Target, [ribosomal protein bS18]-alanine N-acetyltransferase from Rhodospirillales: MTTIIDATPAHAGVIAALHEMSFDASGDHWDEKSVAEILAMPGAFGLLIDIDGQPAGFILARLAADEAEIISIGIVEQARRQGLASDLLAAVRQRVQAKESRHLFLEVATDNSGAEAFYVSHGFKACGRRKDYYRRKNGRVDALVMRLEPVD
Starting binder, a 93-residue minibinder: SVLVFEQVDLDAESVLRVLEEHGVEVTDELRARVEEIIAEARRTYPDYEVFVSVRLYEDGTQPLSIDIRADDGRPVFLQVYKSRGSDLLRRAN

This is the structural model for those sequences.
């Protein structure tokens, strides 16, 4: 059974662990303090998704004025391909609609074609680019800025 | 619906240039506020990358954001100034 819950500050450690498990191959992950700082920002929130009581994924987002942003989304490898990322995204979209935000944005590394394809399949379209945005071992990678059209 | 997204360096004239290029009237008040925002960001976050975004929507809304991120992409600060006509200087959060 899958369950989605709101993150609290007490969940910062769980989210940091899920972030590490989701991005371990790239070497980029955020520690508990960093996640707690994100959750403390005005308009920020997180969701957790569990399978059978086991933490399987997370999404971090923030709202500011009529804009919203997906900060990070991660699903542990063993739980992928079960629609969990889509479920988290749908839950964020409901929050965005409830807060009357009109523009949902995200940034995705240009070397992450799987994430880009996922967002395209959910109606996101490229609208910008941030040059040399993400650090990698041997240089930097651009971010593709994507936007979901406002909902009815 | 037209969305214009521009990323600029932390520099008041760069922000103002983008605004003018997209039809925003740069009043003395707007100039002074952009200069103040940029100066404060430089003082407050000297060790962080600062990305300023200007977004222009067809309904005349012109959000100006200061988005500060660590060099691994982690967000640390966001300030958005919502515009409705001459309201660009009003804090959104």
């Amino acid at each position: 059974m899958t369950t989605i819950i709101d993150a609290t500050p007490a969940h910062a450690g769980v989210i940091a662990a899920l972030h590490e498990m989701s991005f371990d191959a790239s070497g980029d992950h955020w520690d508990e303090k960093s996640v707690a700082e994100i959750l403390a920002m005005p308009g920020a929130f997180g969701l957790l998704i569990d399978i059978d009581g086991q933490p399987a994924g997370f999404i971090l987002a923030r709202l500011a004025a009529d804009e919203a942003e997906i900060i990070s989304i991660g699903i542990v490898e063993q739980a992928r391909r079960q629609g969990l990322a889509s479920d988290l995204l749908a839950a964020v979209r409901q929050r965005v609609q409830a807060k009357e935000s009109r523009h949902l944005f995200l940034e995705v590394a240009t070397d992450n074609s799987g994430a880009e394809a996922f967002y395209v399949s959910h109606g996101f379209k490229a609208c910008g680019r941030r040059k040399d945005y993400y650090r990698r071992k041997n240089g930097r990678v651009d971010a593709l800025v994507m936007r979901l059209e406002p909902v009815d | 619906s037209v969305l214009v997204f521009e990323q600029v360096d932390l520099d008041a004239e760069s922000v103002l240039r983008v605004l003018e290029e997209h039809g925003v009237e740069v009043t003395d008040e707007l100039r002074a506020r952009v200069e103040e925002i940029i100066a404060e960001a430089r003082r407050t976050y000297p060790d962080y990358e600062v990305f300023v975004s200007v977004r222009l929507y067809e309904d005349g809304t012109q959000p100006l954001s200061i988005d500060i991120r660590a060099d691994d992409g982690r967000p640390v600060f966001l300030q958005v100034y919502k515009s409705r006509g001459s309201d660009l200087l009003r804090r959104a959060n």

The target is an enzyme that acetylates the N-terminal alanine of ribosomal protein bS18. The binder lies across several of its strands and one helix. Binder L3 and F5 sit against a nonpolar patch around target F105, C127, G128 and V145. Binder E49, D67 and D71 face target arginines R140, R62, R130 and R135, while binder R55 and Y57 meet target E67. At the far edge, binder R74 and P75 cover target W30, S34, E37 and I38.

Structures and binding effects alike come from prediction models; nothing here is measured in a laboratory. "The reference" is the best design so far, and each mutant is built on it and compared with it.

The first mutant carries D71->A. D71 is in a loop of the binder, where it packs on target R135 and forms a salt bridge with it. With this change, the binder is predicted to bind the target more readily, and the mutant becomes the reference. A71 only grazes R135, and binder V2 takes over packing on target F105 and R147 as L3 lets go of them. Losing a salt bridge does not explain a gain, so the reason stays open.

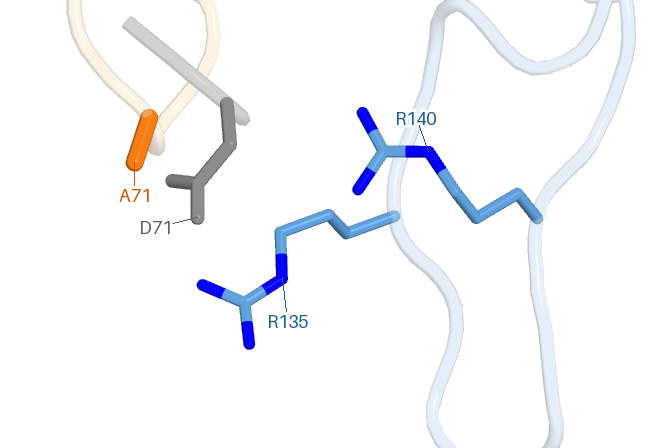
D71->A near target R135 and R140, with the old side chain in gray, the new one in orange and the target's residues in blue. These views use one predicted model apiece and draw its polar contacts as dashes; the text counts only contacts that most of the models share.

Next is D67->P, in a strand of the binder. D67 forms salt bridges with target R62 and R130, though it also sits near the like-charged E69. If this change were made, binding would probably be severely compromised, so the reference stays. The model finds no reliable placement for this mutant, which leaves no new contacts to read. Proline carries no charge to offer the arginines and fits poorly in a strand, which may be why.

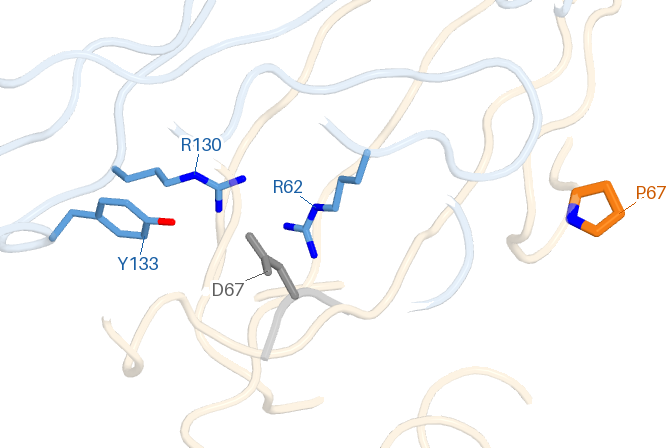
D67->P laid onto the earlier design's pose, with target R62, R130 and Y133.

Three strand changes come together: E49->D, Y57->L and L78->V. E49 pairs with target R140, Y57 hydrogen-bonds to E67 and packs on H103 and F105, and L78 packs on R62 and A64. This mutant shows poorer predicted binding and is dropped. D49 reaches both R135 and R140, but L57 keeps only H103 and V78 only R62. The lost contacts at 57 and 78 may outweigh the extra salt bridge, though the trio cannot say which change matters.

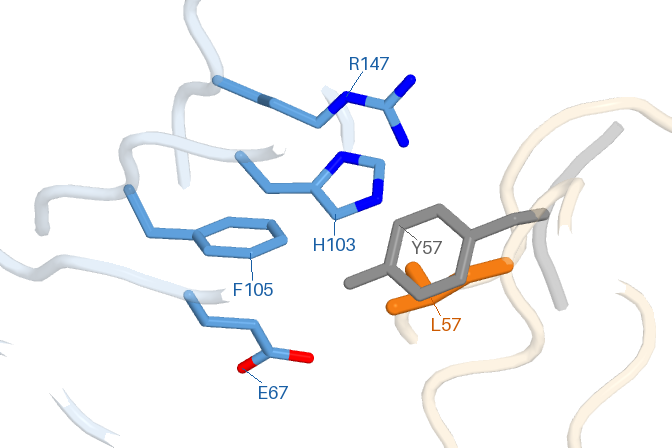
Y57->L with target E67, H103, F105 and R147.

Another trio follows: E49->K, L78->E and N93->W. In the reference, E49 pairs with target R140, L78 packs on R62 and A64, and N93, in a loop, packs on A64. This mutant is flagged as probably far looser than the reference, which stays. No trustworthy pose emerges. K49 would put a positive charge where an acid had paired with an arginine, a plausible part of the problem, but the changes are not separated.

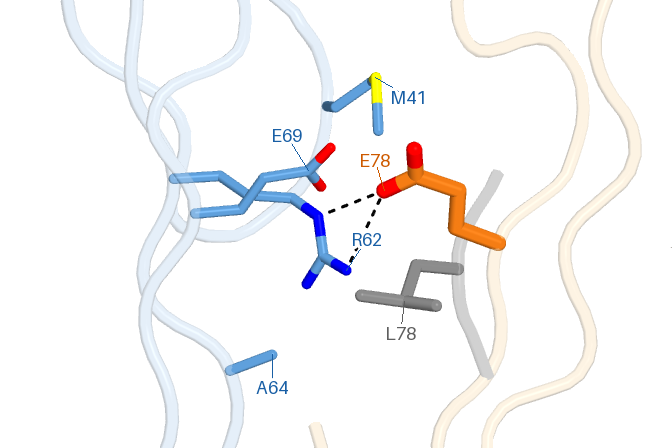
L78->E with target M41, R62, A64 and E69.

Now Y57->L is made alone. As before, Y57 hydrogen-bonds to target E67 and packs on H103 and F105. Engineered into the reference, this change is predicted to loosen binding strongly, and it is not kept. Again the model gives no dependable pose. Leucine has neither the hydroxyl nor the aromatic ring of tyrosine, a likely reason for the loss.

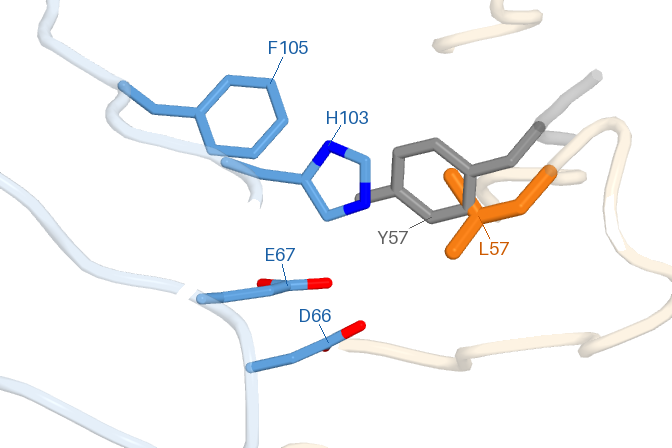
Y57->L on its own, with target D66, E67, H103 and F105.

The next mutant has L78->A, in the strand position where leucine packs on target R62 and A64. With it in place, the binder is predicted to bind more readily, and this becomes the reference. A78 makes only slight contact with R62. Elsewhere, binder Q7 gains packing on K131 and a hydrogen bond to its backbone, and Q62 packs on D66, while P75 gives up I38 and I71. The contacts do not clearly explain why a smaller side chain helps here.

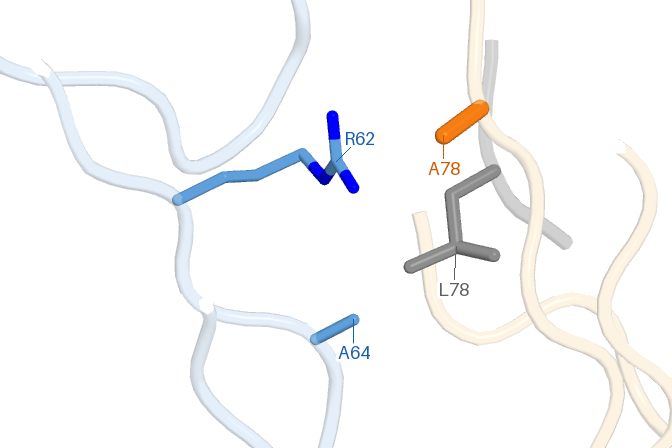
L78->A with target R62 and A64.

Y57->R, A78->L and R90->E are then combined. Y57 has its usual contacts with target E67, H103 and F105, A78 only grazes R62, and R90, in a loop, has no steady contact. If these changes were made, binding would probably be compromised, so the reference stays. The pose shifts: R57 forms salt bridges with D66 and E67, and L78 packs on R62 and A64 again. Arginine suits the two acids, but it loses the aromatic packing on H103 and F105, which may cost more.

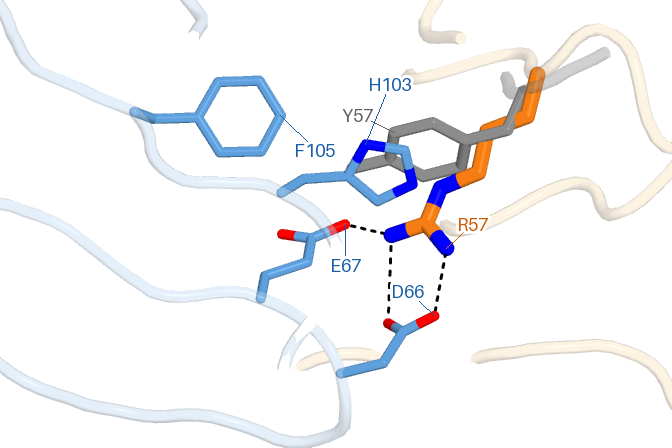
Y57->R, from the mutant that also carries A78->L and R90->E, with target D66, E67, H103 and F105.

The same pair, Y57->R and A78->L, is also tried without the change at 90, starting from the same contacts. This mutant shows poorer predicted binding too, and the reference is unchanged. R57 now pairs with D66 and E67 and also hydrogen-bonds to and packs on H103, while L78 returns to R62 and A64. R57 still does not pack on F105, so the missing aromatic ring remains a possible reason.

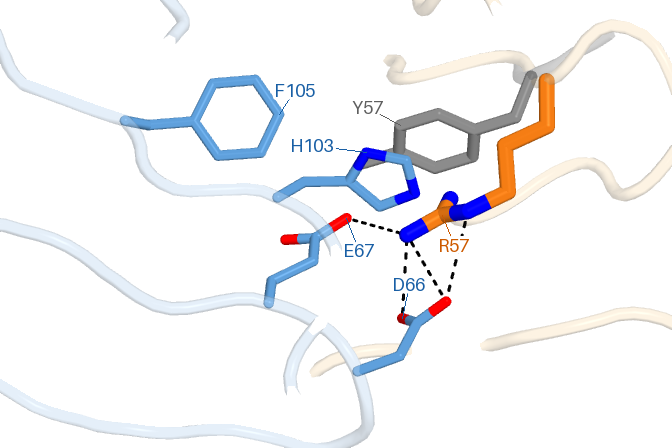
Y57->R, from the mutant that also carries A78->L, with target D66, E67, H103 and F105.

V2->I and E49->D come next. V2, in the loop at the binder's start, packs on target F105 and R147, and E49 forms salt bridges with R135 and R140. The pair is flagged as probably tighter than the reference, and it is carried forward. I2 packs on C127 instead, and D49 keeps both salt bridges. Both swaps preserve the character of the side chain, which may be why they are tolerated, but neither can be given the credit alone.

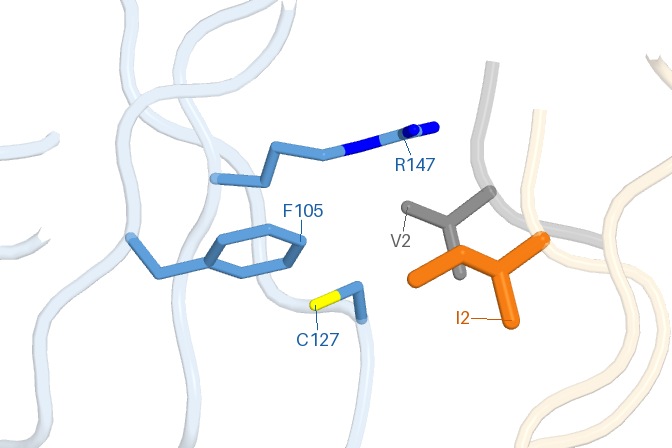
V2->I with target F105, C127 and R147.

S53->D and R90->E are paired. S53, in a strand, hydrogen-bonds to target R130, and R90 still has no steady contact. Engineered into the reference, the two changes are predicted to loosen binding severely, and they are dropped. D53 does form a salt bridge with R130, and binder D59 gains one with R102, while R74 loses its pairing with D31. The new salt bridges make this result hard to explain from contacts.

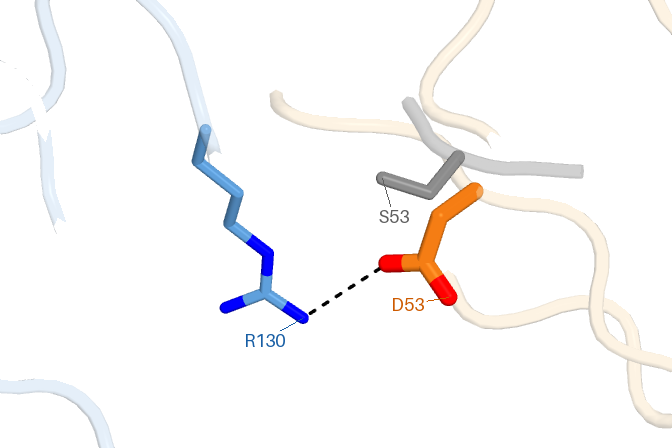
S53->D with target R130.

A trio spans both ends of the interface: I2->W, R74->H and A78->L. I2 packs on target C127. R74, in a loop, pairs with D31 and hydrogen-bonds to W30 through its backbone, as A78 does to R62. With all three in place, the binder is predicted to bind more readily, and the mutant becomes the reference. The pose shifts. W2 only brushes R147, but H74 packs on W30, S34, E37 and I38 and hydrogen-bonds to S34 and E37, and L78 packs on R62 and A64. The fuller contacts at 74 may contribute, though nothing isolates them.

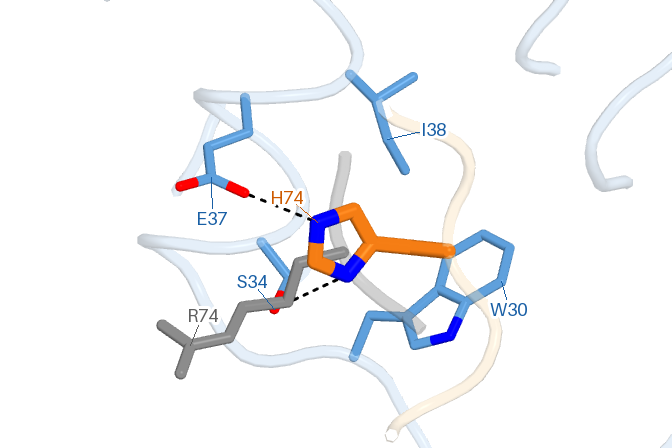
R74->H with the old binder laid onto the new pose, near target W30, S34, E37 and I38.

D49->E, S53->D and Y57->R are made together. D49 pairs with target R135 and R140, S53 lightly touches R130, and Y57 hydrogen-bonds to E67 and packs on H103. If these changes were made, binding would probably be compromised, and the reference stays. D53 gains a salt bridge with R130, but E49 and R57 have no steady contact. Those two losses probably outweigh the gain, with no way to apportion the blame.

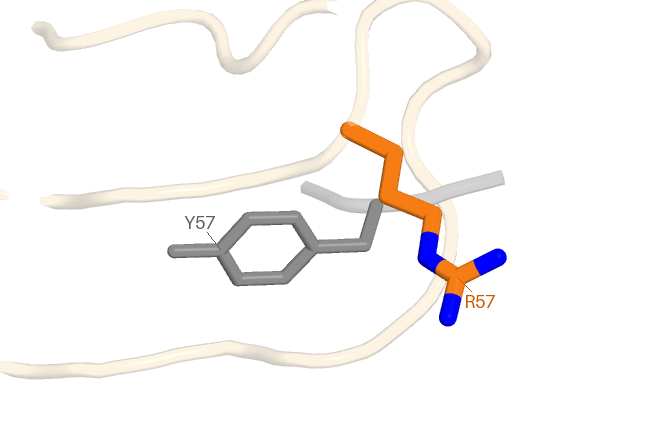
Y57->R with the old binder laid onto the new pose, where no target residue is close enough to be drawn.

P63->V, D72->G and R90->E follow. P63 and R90 have no steady contact; D72, in a loop, packs on target W30, hydrogen-bonds to it through its backbone, and hydrogen-bonds to S34. This mutant shows better predicted binding and becomes the reference. V63 and G72 make only slight contact, with E67 and W30, and E90 makes none. Binder D59 gains a salt bridge with R102, while R69 loses its pairings with E69 and E107. This mixed picture does not settle why the trio helps.

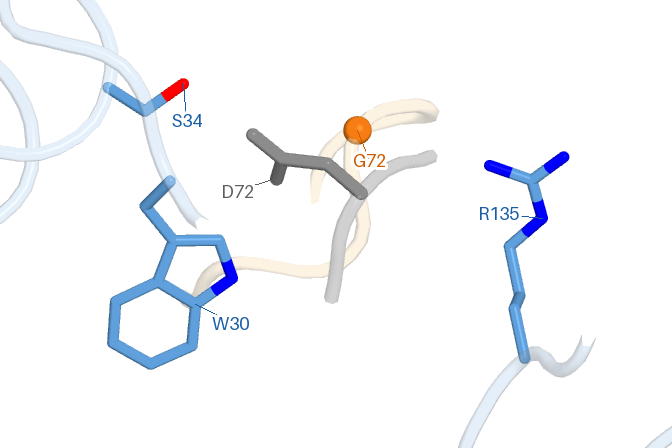
D72->G with target W30, S34 and R135.

F5->V is a single change in the first strand, where F5 packs on target G128, R130 and V145. It is flagged as probably looser than the reference, and it is not kept. V5 packs on C127 instead, and binder F51 and N93 lose their packing on D132 and A64. Valine is smaller and has no ring, so it probably covers this patch less well.

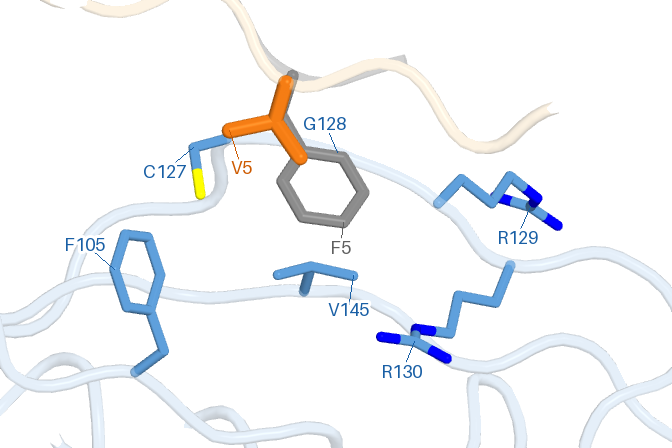
F5->V with target F105, C127, G128, R129, R130 and V145.

R69->T, F77->I and K82->L all fall in strands. R69 hydrogen-bonds to and packs on target Y133, F77 lightly touches M41 and R62, and K82 forms a salt bridge with D66. Engineered into the reference, the trio is predicted to loosen binding strongly, and the reference stays. T69 hardly meets Y133, I77 makes only light contacts, and L82 makes none. Loss of the two long, charged side chains may be responsible, but the changes are not separated.

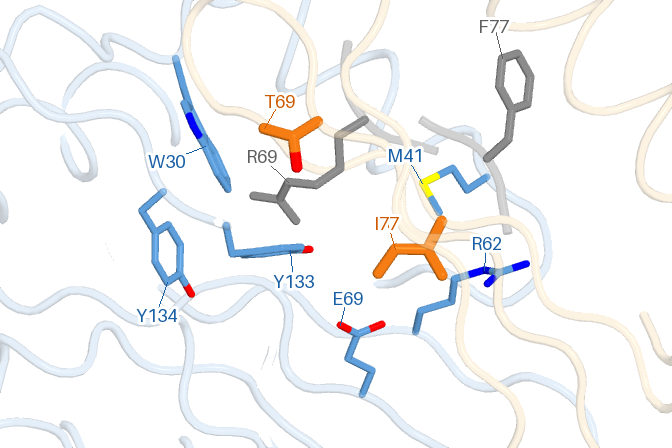
F77->I and R69->T with target W30, M41, R62, E69, Y133 and Y134.

The overall best is therefore the mutant with P63->V, D72->G and R90->E, together with the changes kept before it. It is predicted to bind far better than the starting binder.
Final binder: SWLVFEQVDLDAESVLRVLEEHGVEVTDELRARVEEIIAEARRTYPDYDVFVSVRLYEDGTQVLSIDIRAAGGHPVFLQVYKSRGSDLLERAN

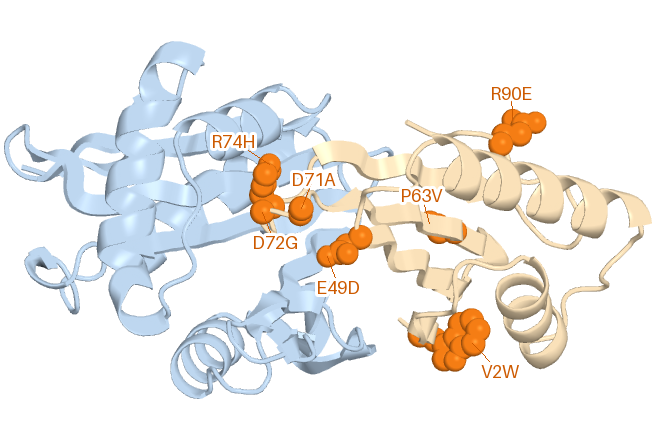
The whole final complex, with the target in pale blue, the binder in pale orange, and side chains that differ from the start as orange spheres.

For this target, the predictions favor an aromatic residue with a hydroxyl at binder 57, where Y57 meets target E67, H103 and F105. Leucine alone does much worse there, and arginine appears only in weaker combinations, even when it pairs with the acids. They also favor a large aromatic at 5, beside L3, to cover the patch around F105, C127, G128 and V145.

The target's arginines call for acids, but only in certain places. D67 pairs with R62, and proline there is strongly disfavored. D49 pairs with R140; lysine at 49 appears only in a much weaker trio. Yet D71 is better replaced by alanine, and S53->D appears in two weaker combinations despite its salt bridge with R130, so one more charge pair is no guarantee of a gain.

R69 against Y133 and K82 against D66 look worth keeping, though they were only changed together with F77. At the helix edge, H74 and P75 cover W30, S34 and I38, and H74 also reaches E37; histidine's own share is unproven. Position 78 stays unsettled: alanine helps on its own, yet leucine returns in a better trio. The effects at 2, 63, 72 and 90 are likewise not isolated.